User: The target is a SAF domain-containing protein from Cystobacterineae: MNVSGGTPPSQGGSPMPWMVGLLVGGMVGMVLAGGGGYVLAKRQANKMRQGWNLVPVVVAAVDLAEDTVVTFDMISQRSVPEQFVTGSVVKPDSASYIVNQKILVPVLAGDPLLWSQFETKKQPVVLIAAQDIPTGVVLDTQDLIERRMPQELVTPSYVPKEDQPKVVGRTVSAPFRKGDPILWTHLQTEPAPVAPKRR
The starting design is a 79-residue minibinder: SNDEEIEAREAELYKEMAANNKRIEELHKELNAKMVEFWGKPERPQATPQDLAEEEAILAEIMRLNAEVDALEAELDAL

Modelled complex:
Amino acid sequence: MNVSGGTPPSQGGSPMPWMVGLLVGGMVGMVLAGGGGYVLAKRQANKMRQGWNLVPVVVAAVDLAEDTVVTFDMISQRSVPEQFVTGSVVKPDSASYIVNQKILVPVLAGDPLLWSQFETKKQPVVLIAAQDIPTGVVLDTQDLIERRMPQELVTPSYVPKEDQPKVVGRTVSAPFRKGDPILWTHLQTEPAPVAPKRR
Amino acid sequence: SNDEEIEAREAELYKEMAANNKRIEELHKELNAKMVEFWGKPERPQATPQDLAEEEAILAEIMRLNAEVDALEAELDAL
Repeated sequence: MNVSGGTPPSQGGSPMPWMVGLLVGGMVGMVLAGGGGYVLAKRQANKMRQGWNLVPVVVAAVDLAEDTVVTFDMISQRSVPEQFVTGSVVKPDSASYIVNQKILVPVLAGDPLLWSQFETKKQPVVLIAAQDIPTGVVLDTQDLIERRMPQELVTPSYVPKEDQPKVVGRTVSAPFRKGDPILWTHLQTEPAPVAPKRR
Repeated sequence: SNDEEIEAREAELYKEMAANNKRIEELHKELNAKMVEFWGKPERPQATPQDLAEEEAILAEIMRLNAEVDALEAELDAL
């Protein structure tokens, strides 16, 4: 007979507060974020059998109904084979962006969370020309400013803020006017090694 | 001189928006790092009230900074 020894009190047991809202008291008891041991054992078994690369993804820790505002207690991570990870899967390094966001469709516990399931308000920060930049100019940081832009307006040729180090030093192959977004298609692919500054 | 004042204000607004966006990014990285560390420790049954207060503070700061950027963008668009 398994006899319950009682639920141990949680005295300082949780090393990190990941919870968004102090409002999560009712959901906290259902979270099984302690899946780390299972994930590690499963990763070792898969590595031995198949040689797949496993990557962590964000999953629902509990069933999520449509229109639920997601809190940290409602999500966790699980390792999956890399081939199942598409661009729309939420990764752990971006998980905070879905916290306090409404999920638009129901999701079962254990299922990966997708960006398309959320009423997200993430607005990527992209690079904008600070002044007119003629063809032949080597880009410098003073030529660039940042602006948030609605996701639906951003195309793959827009340069995000994160890629600023990749574009500084490149030569402009087609001009920009002040206020134009910086575009990959208007830049040569290799940095110019030279140049005293523009002037 | 009105054009020079507008350009100076634009530059100031872009600088403030960039600083706020950088801080928002840093706070998101901090919050994500806490979440990843939590998921790597399988023995926790649930977060304590003290644990939740720190994360609430980080989220509240992110929300405040986003509201500041919204206001700065509105001022920029009004120029």
How does it sit?

Expert: All structures and outcomes here are computed, with each mutation's effect inferred from a predicted interface rather than measured. The binder has two helices joined by a loop. On the first, H28 and N32 hydrogen-bond to target S96, while L31, M35 and W39 cover a patch including target F72, I75 and A95. On the second, D70 and E73 form salt bridges with target R148, and D77 with target R147.

User: What does N to D at position 32 do?

Expert: The modelled interaction gets much weaker. In the starting design, N32 hydrogen-bonds to target S96 and the backbone of D93, A95 and S96. The mutant has no reliable placement. Aspartate loses the amide donor and brings negative charge near target D93, which may matter in this setting.

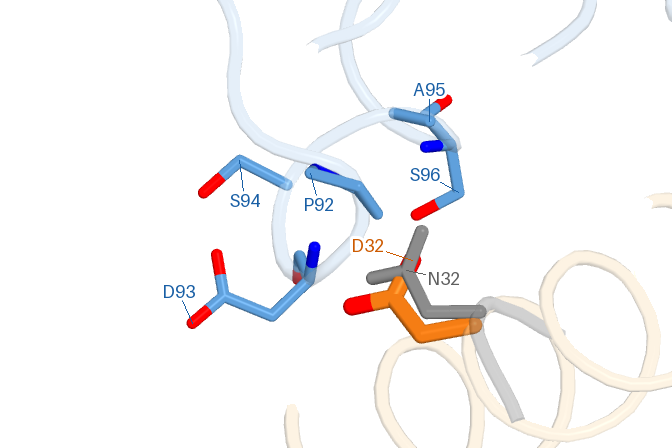
N to D at position 32 beside target P92 to S96, with the old side chain gray, the new one orange and target residues blue. Here and below, any dashes link polar atoms that lie close in one sampled model; only those that persist from model to model count as bonds in the text.

User: And E to Q at position 56 with D to W at position 70?

Expert: This mutant is expected to be a far weaker binder. On the second helix, E56 only grazes target V20, while D70 pairs with target R148. Losing that salt bridge is a plausible cause, but the mutant's position is uncertain and the mutations come together.

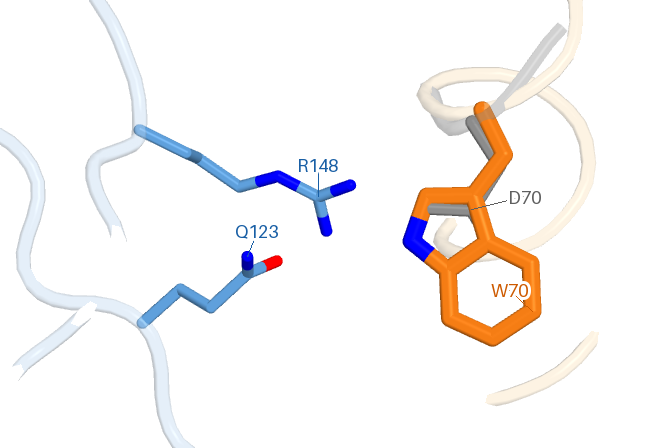
D to W at position 70, with target Q123 and R148.

User: What about V to W at position 69?

Expert: It is predicted to be damaging. V69 rests against target R148, and with tryptophan no dependable arrangement emerges. The large ring may crowd the arginine.

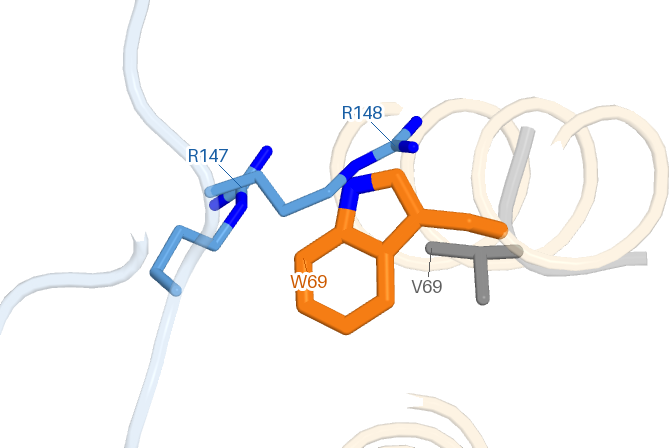
V to W at position 69, with target R147 and R148.

User: P to G at position 45?

Expert: The modelled interaction gets stronger, and this mutant becomes the running best. P45, in the binder's loop, just brushes target V31, and glycine has no lasting contact. The binder shifts, though, and its W39 gains a hydrogen bond to the backbone of target I75. A more flexible loop may permit that adjustment.

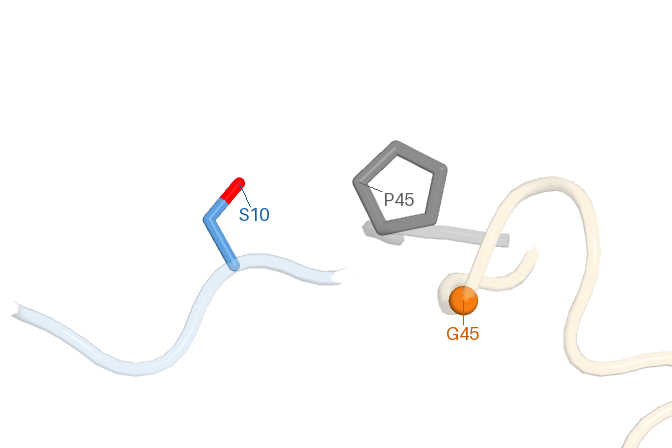
P to G at position 45, with target S10.

User: With G45 in place, how does N to D at position 32 fare?

Expert: It is predicted to be strongly deleterious. The hydrogen bonds from N32 to the target's D93 to S96 stretch again give way to an uncertain placement, so G45 alone does not accommodate aspartate.

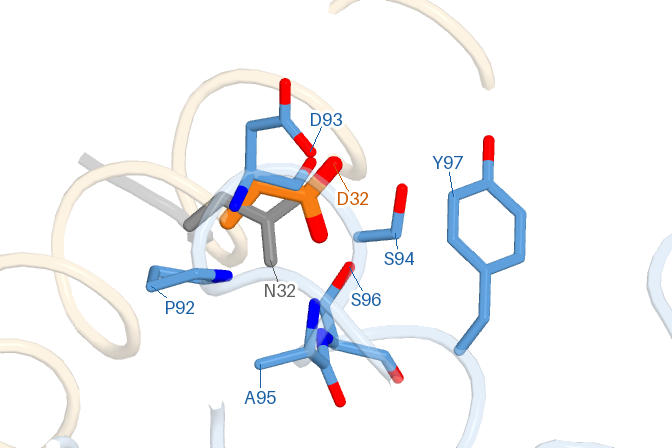
N to D at position 32, with target P92 to Y97.

User: What happens with D to F at position 77?

Expert: A much weaker binder is expected. D77, near the end of the second helix, forms a salt bridge with target R147. Phenylalanine cannot supply that charge, which may be why the mutant finds no convincing fit.

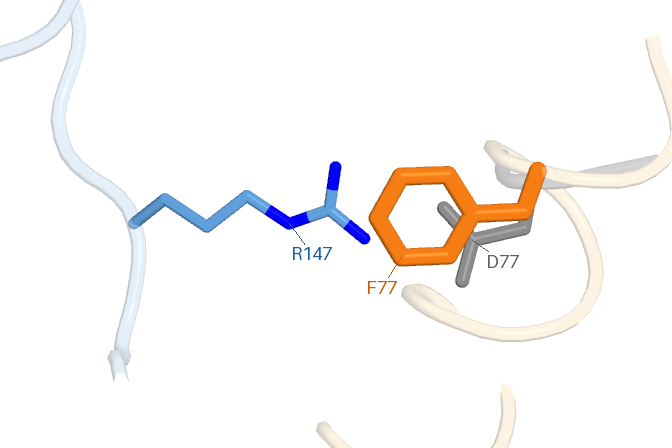
D to F at position 77, with target R147.

User: And L to W at position 31?

Expert: The modelled interaction weakens sharply. L31 nestles against target F72 and S96, where tryptophan is probably too bulky, although the mutant's placement is too uncertain to show a clash.

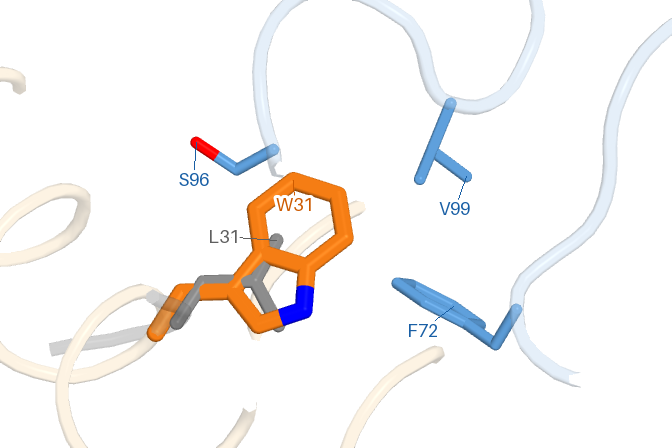
L to W at position 31, with target F72, S96 and V99.

User: E to M at position 55?

Expert: This is predicted to be advantageous, and M55 joins G45 in the running best. Both side chains lie against target F72 from the second helix. The partner is unchanged, but nonpolar methionine likely suits an aromatic ring better than a charged carboxylate does.

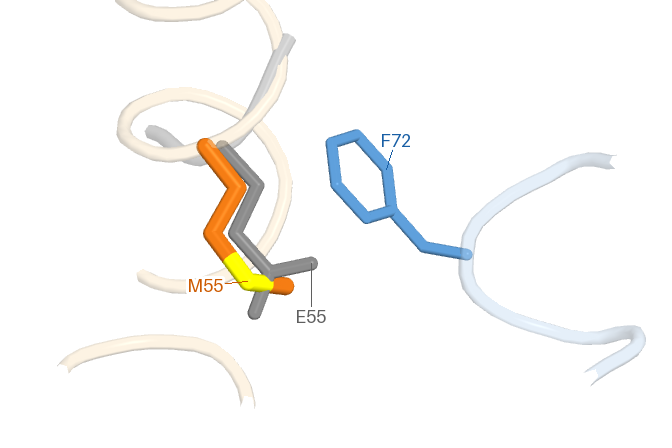
E to M at position 55, with target F72.

User: How about H to R at position 28?

Expert: The mutation is predicted to be neutral, so the running best keeps histidine. Both residues hydrogen-bond to target S96 and touch target Y97. Arginine also bonds to the S96 backbone, while binder L59 picks up target V99 and binder N66 bonds to target R148, without a net benefit.

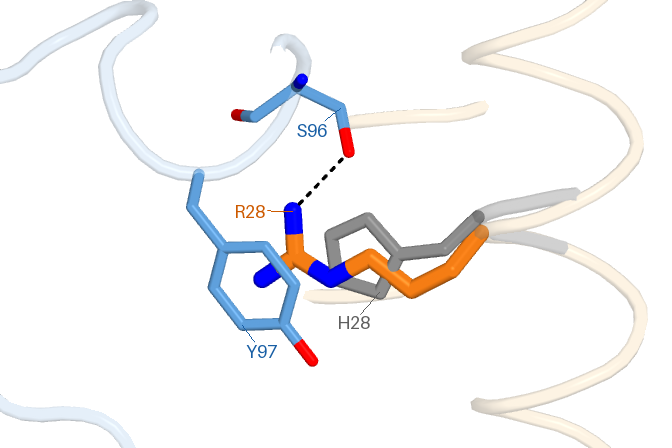
H to R at position 28, with target S96 and Y97.

User: What about N to D at position 32 with R to K at position 44?

Expert: The pair is predicted to be beneficial, and both enter the running best. D32 keeps hydrogen bonds to target S96 and the backbone of A95 and S96, losing the one to D93. Neither residue at loop position 44 holds a steady contact. Binder H28 gains a backbone hydrogen bond to target S96, and binder N66 bonds to target R148. The contacts do not explain why aspartate fares differently now; K44, M55 or both may matter.

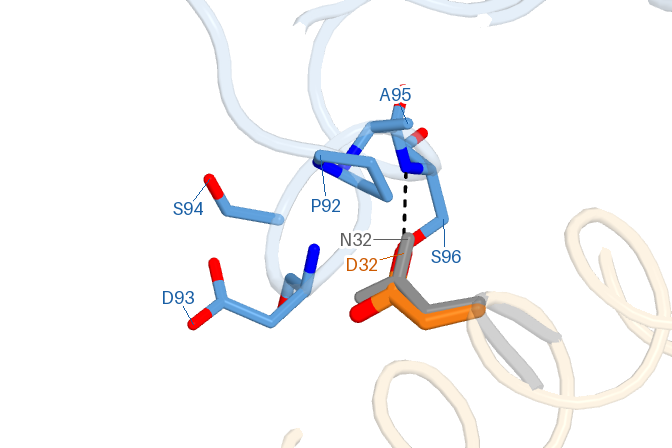
N to D at position 32, with target P92 to S96.

User: L to M at position 31 with N to E at position 66?

Expert: This mutant is expected to be a weaker binder. Position 31 trades target F72 for V99 while keeping S96, and E66 only skims target R148, to which N66 hydrogen-bonds. Binder M35 and L59 also lose target F72, and binder N21 loses target V125. Poorer coverage of F72 may contribute, but neither mutation can be singled out.

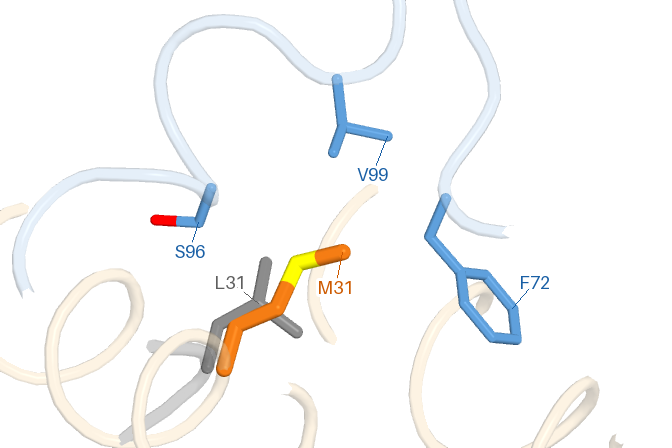
L to M at position 31, with target F72, S96 and V99.

User: And H to Y at position 28?

Expert: It is predicted to be highly damaging. Tyrosine still touches target S96 and Y97 and keeps the backbone hydrogen bond, but the side-chain bond to S96 disappears. Since histidine and arginine both hydrogen-bond there, that bond appears important.

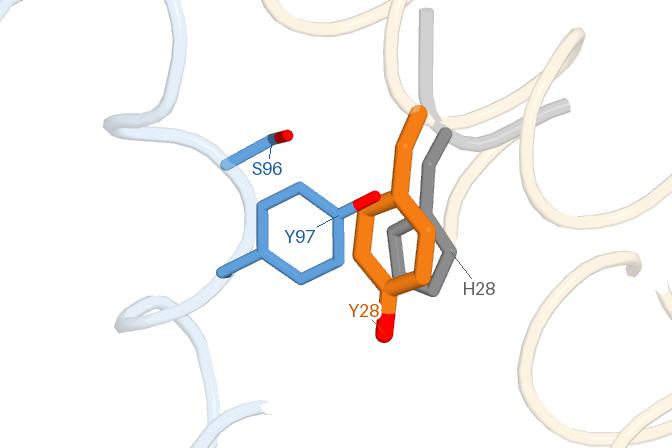
H to Y at position 28, with target S96 and Y97.

User: What of L to W at position 31 with D to Q at position 70?

Expert: The modelled interaction becomes far weaker. In the running best, L31 meets target F72 and S96, and D70 pairs with target R148; the mutant has no trustworthy placement. W31 is already unfavorable alone, so the cost of removing the charge at 70 remains unclear.

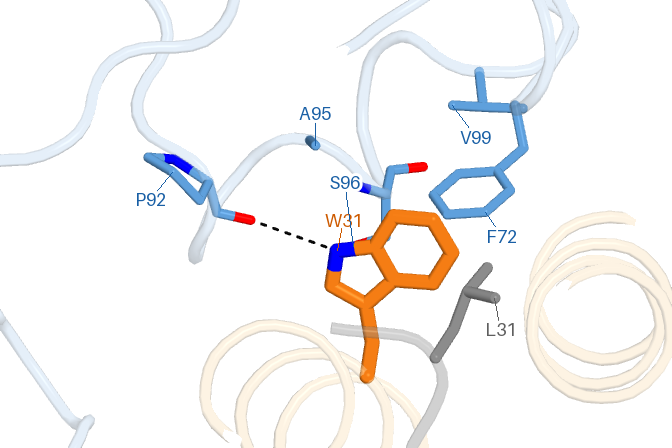
L to W at position 31, with target F72, P92, A95, S96 and V99.

User: A to R at position 18 with L to K at position 31?

Expert: Together they are predicted to be severely deleterious. On the first helix, A18 sits against target E146 and L31 against target F72 and S96. The mutant cannot be positioned reliably. Arginine may be too large, or lysine's charge unwelcome beside F72.

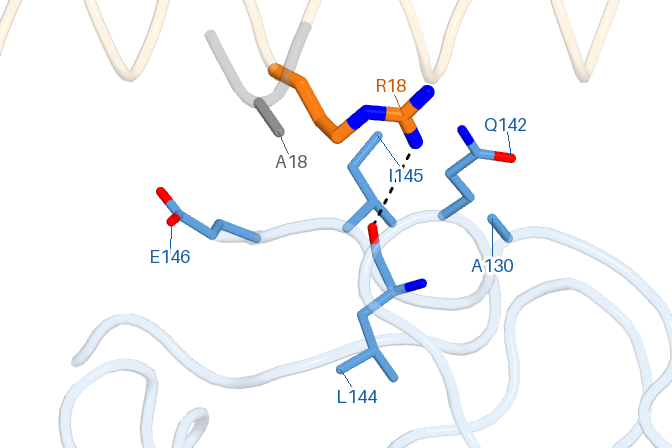
A to R at position 18, with target A130, Q142, L144, I145 and E146.

User: L to E at position 59?

Expert: The modelled interaction gets weaker. L59 leans on target F72, whereas glutamate only brushes target F72, S96, V99 and N100. As at position 55, this ring seems to prefer a nonpolar neighbor.

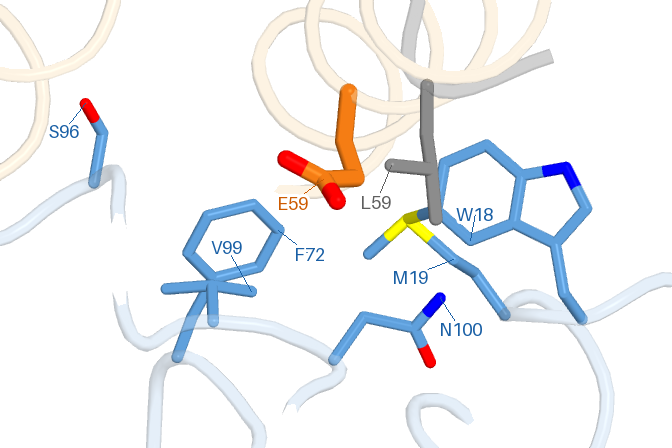
L to E at position 59, with target W18, M19, F72, S96, V99 and N100.

User: And W to E at position 39?

Expert: This is expected to be a much weaker binder. W39 spans target V58, I75, S76, Q77, P92 and A95 and hydrogen-bonds to the I75 backbone. Glutamate reaches only S76 and Q77. Its new hydrogen bond to S76, and a new touch between binder D32 and target S96, apparently cannot replace that broad surface.

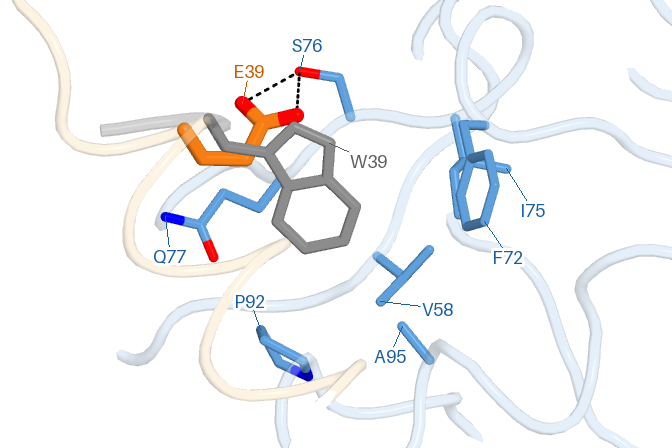
W to E at position 39, with target V58, F72, I75, S76, Q77, P92 and A95.

User: Which design is best overall, and what does this target want?

Expert: The best carries N to D at position 32, R to K at position 44, P to G at position 45 and E to M at position 55: SNDEEIEAREAELYKEMAANNKRIEELHKELDAKMVEFWGKPEKGQATPQDLAEMEAILAEIMRLNAEVDALEAELDAL

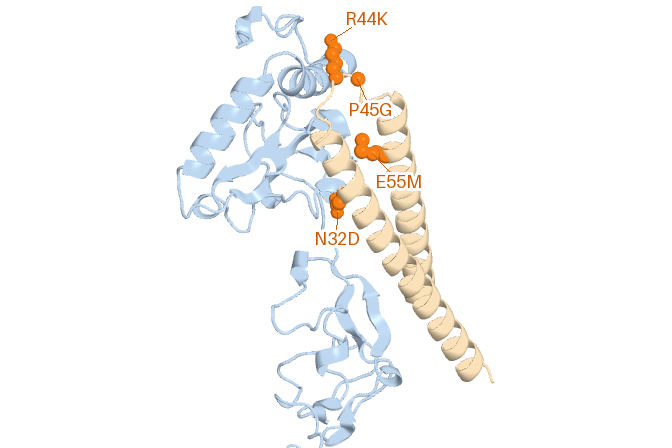
The final complex, with the target pale blue, the binder pale orange and side chains that differ from the start as orange spheres.

It is expected to be a far stronger binder than the start, with a confidently modelled interface. The predictions favor nonpolar side chains around target F72, supplied by binder L31, M35, M55 and L59, and a broad ring at position 39 against target I75 and P92. Target S96 appears to want hydrogen-bonding partners: histidine or arginine at 28, and asparagine at 32, with aspartate favored only alongside K44, G45 and M55. Glycine is preferred to proline at loop position 45.

They also favor keeping acidic D77 opposite target R147. Binder D70 and E73 pair with target R148, though neither is tested alone. The choices to avoid are tryptophan at 31 or 69, tyrosine at 28, phenylalanine at 77, and glutamate at 39, 55 or 59.